Engineer: The binder covers a surface of helix, strand and loop on a DUF5655 domain-containing protein from Bacteroidota.

The target sequence is: MDKRTDEIIIRFENSWNNTEAFYRNLLEKHTGFNFVAPILEFIQELKNSGESKNFRLGTSMHTLIISRSVEHGLREDQKEIRIEKVNNLPDGFEYEVIMRQGKNVFRVYRVHNLNDEKVLNLLATLKETLID

The starting minibinder, 77 residues long, is: MTEEEKLANLQEFILEEFKNEFKKRGLKEDSPDFKRREQKVKDKYNKLVAEKHANPKITQEAIAMRFLEGRKDILPQ

In silico complex, binder last:
Amino acid sequence: MDKRTDEIIIRFENSWNNTEAFYRNLLEKHTGFNFVAPILEFIQELKNSGESKNFRLGTSMHTLIISRSVEHGLREDQKEIRIEKVNNLPDGFEYEVIMRQGKNVFRVYRVHNLNDEKVLNLLATLKETLID
Amino acid sequence: MTEEEKLANLQEFILEEFKNEFKKRGLKEDSPDFKRREQKVKDKYNKLVAEKHANPKITQEAIAMRFLEGRKDILPQ
Repeated sequence: MDKRTDEIIIRFENSWNNTEAFYRNLLEKHTGFNFVAPILEFIQELKNSGESKNFRLGTSMHTLIISRSVEHGLREDQKEIRIEKVNNLPDGFEYEVIMRQGKNVFRVYRVHNLNDEKVLNLLATLKETLID
Repeated sequence: MTEEEKLANLQEFILEEFKNEFKKRGLKEDSPDFKRREQKVKDKYNKLVAEKHANPKITQEAIAMRFLEGRKDILPQ
């Protein structure tokens, strides 16, 4: 495995550690943020399946951001997946899952839980994009 | 931890999260726009705490969600 691939994997792994710590800290310190527990569980399940080598994680407020960025988590020149708990969605939906690049929205899904196949399909689509 | 201490911790977290978001979006901490938006966060928090005092059924989760749902009114583009 070459040196650049190793560096990318290290940066991705660090982003997962930092993002896990962020959500764990919310749950530990702020009872008003218990709603993020399923997001932390989702992250941990993906890490256990090996996805921490394929994606960078970041956050914007409570929103989880999944990208292919080596250096920058908030990029307008790359596709990213954004996952947000949203109250008052119809039909019992609890999450919005969005694929976008800057202001260009490619997909908007509403799901009951993060194990939905639409979420997994978006991850597979994002994985086909360039790491940079 | 008392309810007042929990509310103070929530205020500190929310304010710091908004300030971090302002910086990520290119605002300088000493700029008038940053200070104006920082004041909006403080004013909204004080209003929500007053509402909670008047209605004890309002939870800390409800306060947090009101800030998150209304974040577009505070954040720069």

How do they meet?

Analyst: Binder helix 1 runs from target H30 and F33 past F22 to T59, S60 and M61. Helix 3 lies against target G32, F33 and F35 and reaches H62, E84 and N87. These structures and all the outcomes are computed predictions, with no assay behind them. Each step compares one mutation with the current lead, initially the starting design.

Engineer: Does E21->F make this a better binder?

Analyst: No, it is predicted to be a worse one. On helix 1, E21 rests against target S60 and M61, hydrogen bonding to S60 and the M61 backbone. Phenylalanine cannot make those bonds, which probably explains the loss, though its own placement is uncertain. E21 stays.

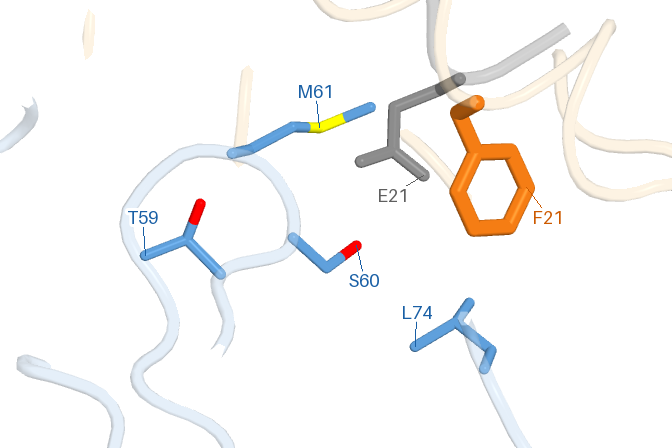
E21->F is shown with the old side chain gray, the new one orange and target T59, S60, M61 and L74 blue. The close-ups each come from a single predicted structure, whose polar contacts are dashed; the discussion ignores those that don't recur across predictions.

Engineer: Does binding get worse or better with K24->R?

Analyst: Most likely neither. K24, on helix 1, hydrogen bonds to the backbone of target T59 and touches target L74. Arginine only grazes target T59 and S60. Binder L68 gains contact with target F33, while binder E21 stops packing against target S60. These changes may offset each other, and K24 stays.

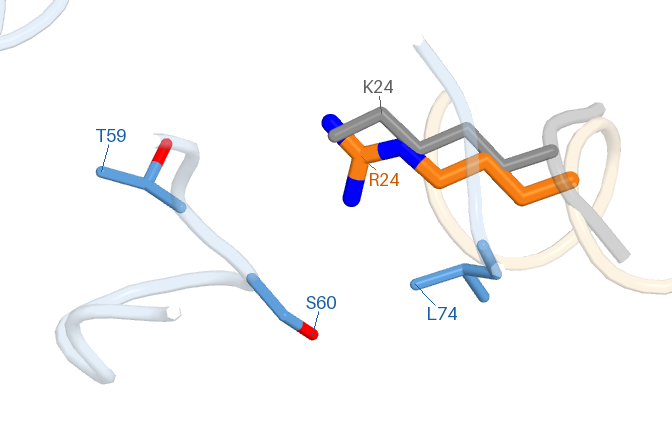
K24->R is shown near target T59, S60 and L74.

Engineer: Assuming the E21->W variant were built, would it beat the current lead?

Analyst: Probably not; it is predicted to fall short. Tryptophan has no reliable placement where glutamate bonds to target S60 and M61. With both aromatics faring worse, this site seems to prefer a smaller hydrogen-bond acceptor. E21 remains.

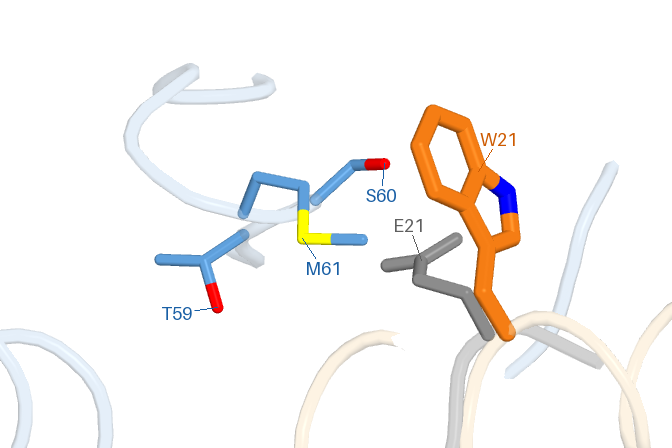
E21->W is shown near target T59, S60 and M61.

Engineer: Is A64->V likely to strengthen binding?

Analyst: Yes, that is the prediction. On helix 3, alanine touches only target F33, whereas valine reaches G32, F33 and F35. Binder Q60 also picks up target T31. Valine's two extra methyl groups plausibly fill space beside the target's rings, and V64 enters the current lead.

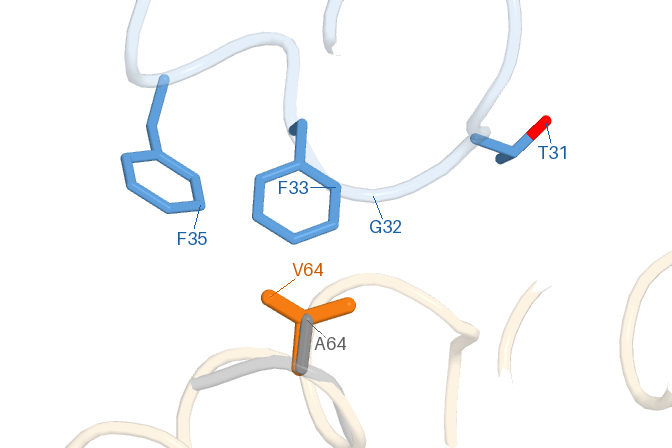
A64->V is shown with target T31, G32, F33 and F35.

Engineer: Does F13->L make it a better binder?

Analyst: Yes, it is predicted to. This helix 1 position keeps target H30 and F33 and trades L26 for K29. Binder K6 gains a backbone hydrogen bond to target H30, binder L10 meets that same histidine, and binder E17 reaches target L26, although binder Q60 leaves target T31. The smaller side chain may let the helix settle more closely. L13 is carried forward.

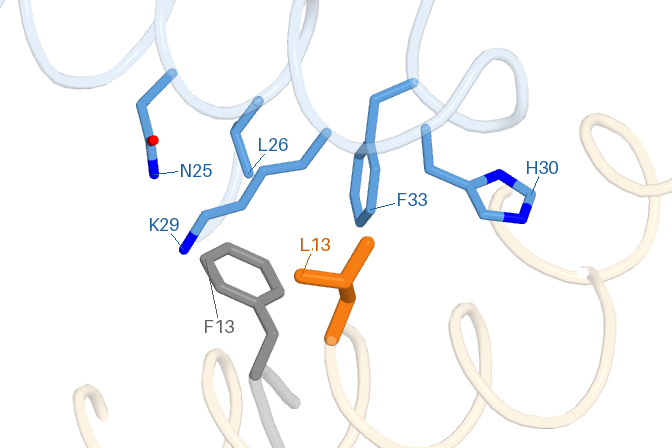
F13->L is shown with target L26, K29, H30 and F33.

Engineer: Is binding worse or better with L10->M?

Analyst: Worse, according to the prediction. Both side chains lie against target H30 from helix 1, so the local contacts don't explain it. Farther off, binder E61 loses its hydrogen bond to the target F35 backbone, and binder R71 loses contact with target M61, suggesting a shift in how helix 3 sits. L10 stays.

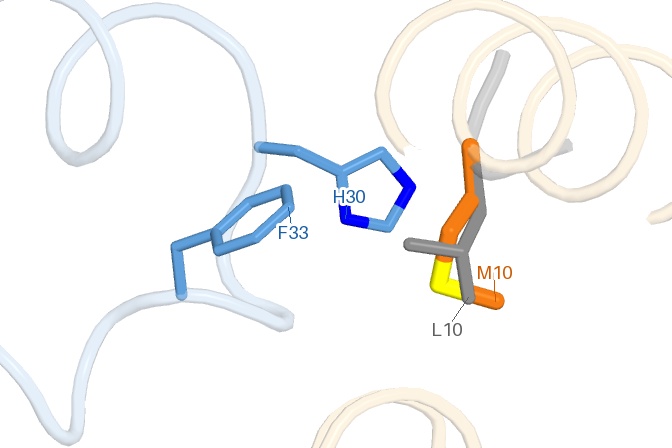
L10->M is shown beside target H30 and F33.

Engineer: If the E17->L variant were built, would it beat the current lead?

Analyst: Most likely yes, by a large predicted margin. Glutamate on helix 1 holds a charge against nonpolar target F22 and L26. Leucine instead contacts target F22, F33 and M61, probably covering that hydrophobic patch without the cost of stripping water from a carboxylate. The gain comes despite binder E61 losing its bond to the target F35 backbone and binder M65 leaving target K85. L17 is kept.

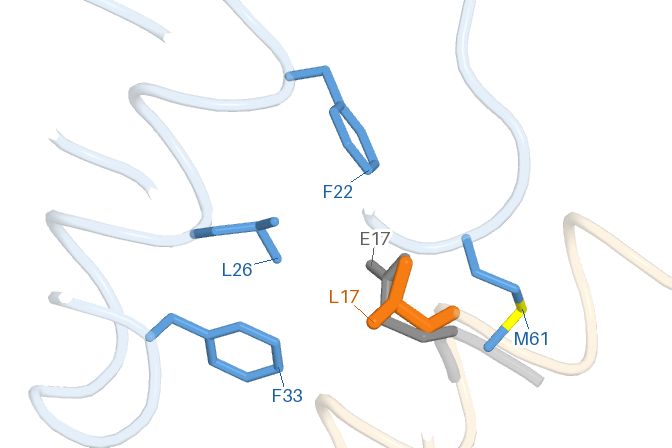
E17->L is shown among target F22, L26, F33 and M61.

Engineer: Is V64->F likely to strengthen binding?

Analyst: No, it is expected to weaken it greatly. Phenylalanine keeps target F33 and F35 but loses G32. Binder K6 and Q60 both lose hydrogen bonds to target H30, and binder L13 comes off target K29. A space that suits valine better than alanine seems too tight for a ring, which may push neighboring contacts apart. V64 stays.

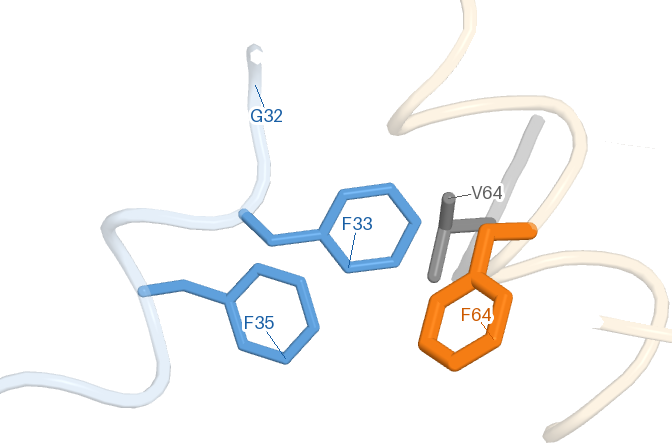
V64->F is shown against target G32, F33 and F35.

Engineer: Does K6->Q improve the binder?

Analyst: Yes, in the prediction it does. Either residue at this helix 1 position makes the same backbone hydrogen bond to target H30, so the contacts offer no reason for the gain. Q6 joins the current lead.

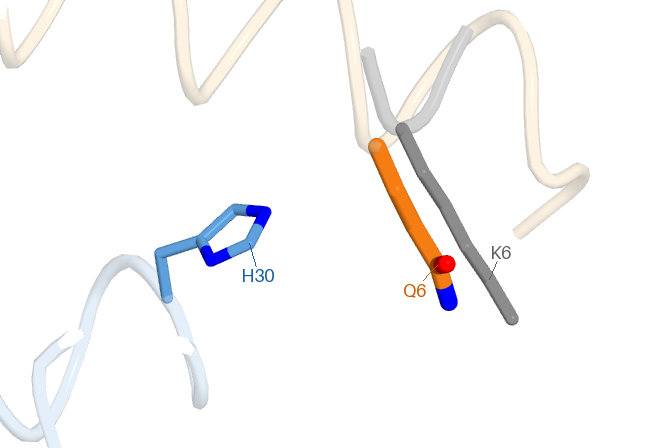
K6->Q is shown beside target H30.

Engineer: Does binding get worse or better with Q60->Y?

Analyst: Better, as modelled. Glutamine on helix 3 touches target H30 and hydrogen bonds to it. Tyrosine keeps only the packing, and binder K24 loses contact with target L74. A broad ring against the histidine may be worth more than the lost bond. Y60 is carried forward.

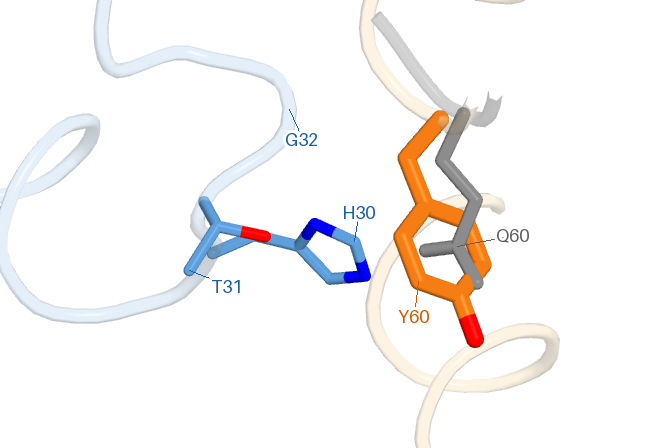
Q60->Y is shown with target H30, T31 and G32.

Engineer: Assuming the Q6->K variant were built, would it beat the current lead?

Analyst: Probably not; they are predicted to be even. The backbone hydrogen bond to target H30 persists. Q6 stays, but since undoing the earlier mutation costs nothing evident, glutamine's advantage looks uncertain or dependent on the surrounding sequence.

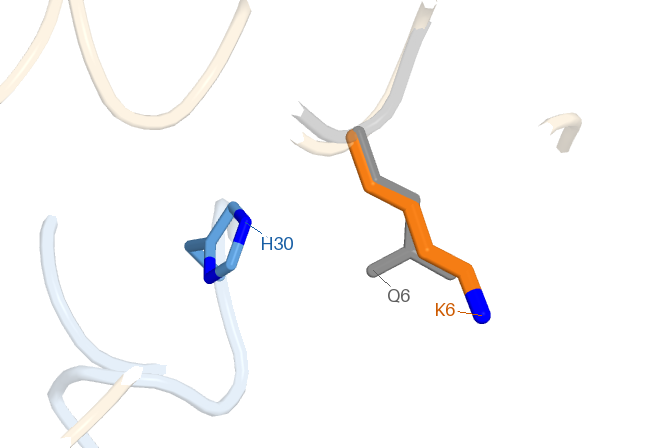
Q6->K is shown beside target H30.

Engineer: Is L10->E likely to strengthen binding?

Analyst: No, predicted binding is far weaker. In the current lead, leucine contacts target H30 and F33. Glutamate keeps only H30, and binder K24 regaining target L74 does not compensate. The likely cost is replacing nonpolar cover with a charge beside an aromatic ring. L10 remains.

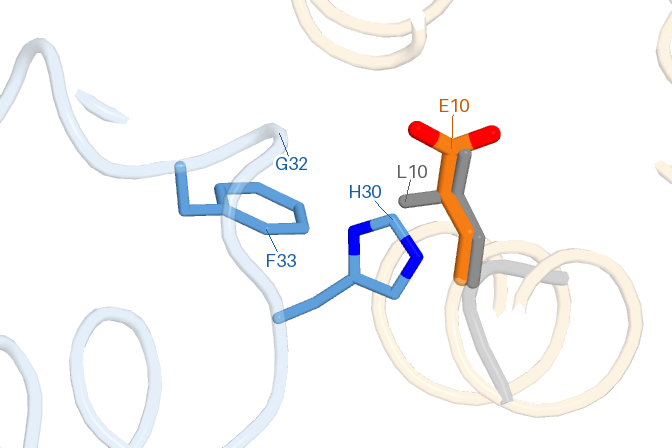
L10->E is shown near target H30, G32 and F33.

Engineer: Does L13->V make this a better binder?

Analyst: No, it is predicted to be no different. Valine holds target K29 and F33 but gives up H30. Meanwhile binder I14 reaches target F33, and binder E16 forms a salt bridge with target K29, perhaps making up for the shorter side chain. The current lead keeps L13.

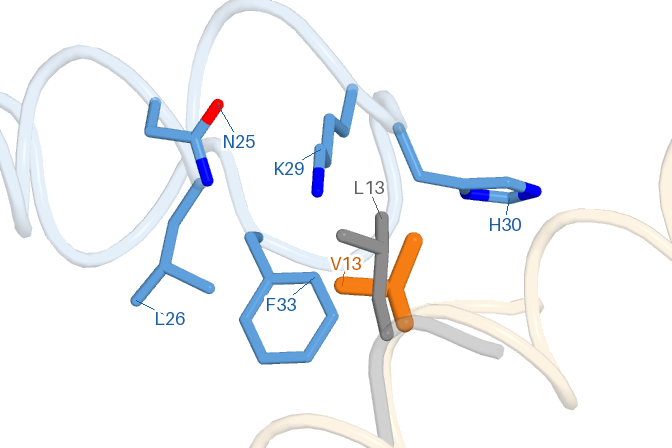
L13->V is shown with target K29, H30 and F33.

Engineer: Is binding worse or better with R71->M?

Analyst: Worse, by the prediction. From helix 3, arginine lies on target M61 and forms a salt bridge with target E84, while methionine makes no lasting contact. Binder L68 also loses target F35 and M61. Binder K72 takes over the salt bridge and binder E69 bonds to the target N87 backbone, but these apparently cannot replace arginine's combination of charge and packing. R71 stays.

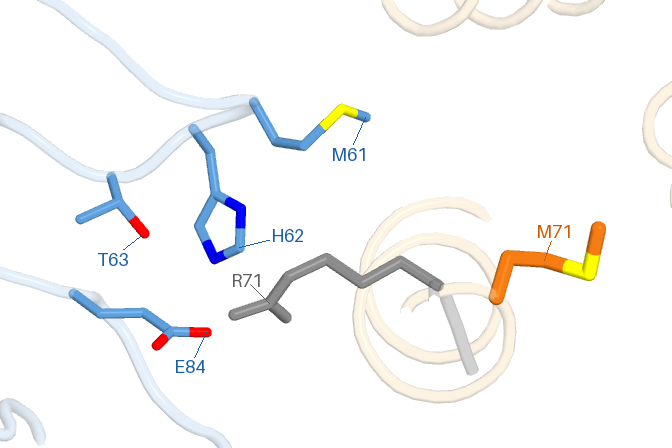
R71->M is shown near target M61, H62, T63 and E84.

Engineer: If the Q6->M variant were built, would it outdo the current lead?

Analyst: Probably not; their computed binding is about equal. Methionine retains the backbone hydrogen bond to target H30 and adds packing against it, with no clear benefit. A bond made through the backbone can survive quite different side chains. Q6 is retained.

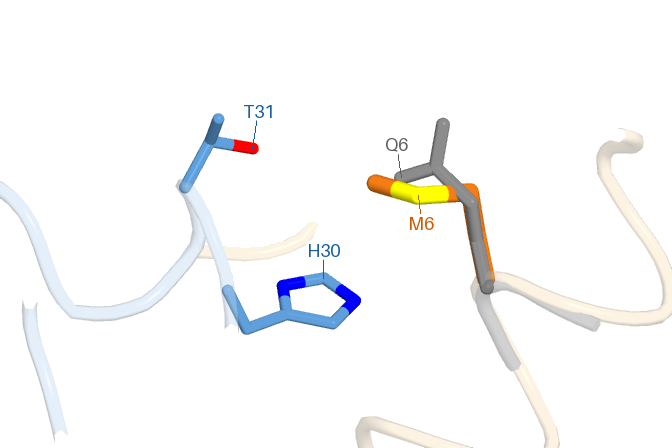
Q6->M is shown beside target H30 and T31.

Engineer: Is M65->Y likely to strengthen binding?

Analyst: No, it is predicted to be neutral. Both residues rest on target F35 and N87 from helix 3, and tyrosine adds a hydrogen bond to target K85. That bond may do little more than replace the ones lysine makes with water. M65 stays.

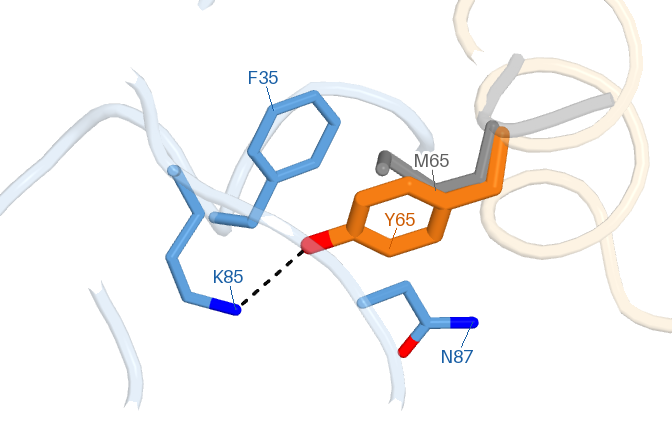
M65->Y is shown with target F35, K85 and N87.

Engineer: Does E61->K make it a better binder?

Analyst: No, its predicted binding is much the same. Glutamate on helix 3 touches target G32 and F35. Lysine keeps F35 and brings a like charge close to target K85. Water and side-chain flexibility may soften that repulsion. E61 stays.

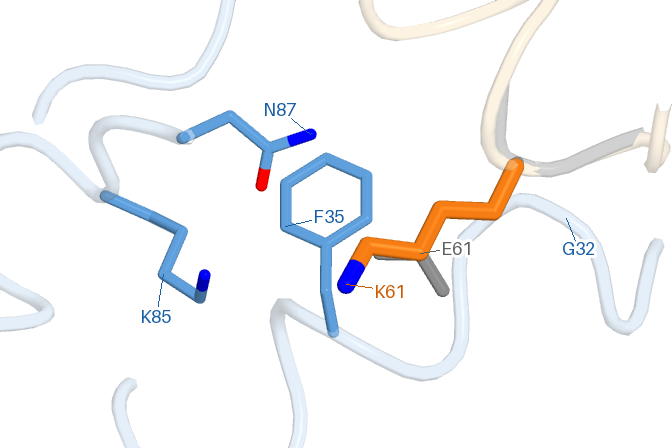
E61->K is shown with target G32, F35, K85 and N87.

Engineer: Which design ranks best overall?

Analyst: The one carrying K6->Q, F13->L, E17->L, Q60->Y and A64->V, which is predicted to bind far better than the start and has a confidently modelled interface.

Its sequence is: MTEEEQLANLQELILELFKNEFKKRGLKEDSPDFKRREQKVKDKYNKLVAEKHANPKITYEAIVMRFLEGRKDILPQ

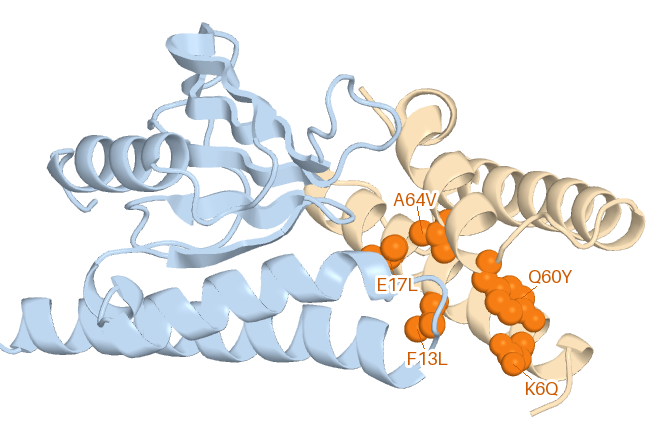
The whole final complex is shown with the target pale blue, the binder pale orange and the side chains that differ from the start as orange spheres.

Engineer: What does this target want from a binder?

Analyst: The predictions favor a core of moderately sized nonpolar side chains around target F33, extending to F22, F35 and M61. Binder positions 10, 13, 17 and 64 carry it. Leucine is strongly preferred to glutamate at 10 and 17, leucine or valine suits 13, and valine fits 64 better than either alanine or phenylalanine.

Around that core, they favor glutamate at binder 21 to hydrogen bond with target S60 and the M61 backbone, arginine at binder 71 to span target M61 and E84, and tyrosine at binder 60 against target H30. Binder positions 6, 24, 61 and 65 are more forgiving of the mutations tried, and an extra contact there need not improve predicted binding.

The choices to avoid, on these predictions, are negative charge at binder 10 or 17, a bulky ring at 64, aromatics at 21, and methionine at 10 or 71.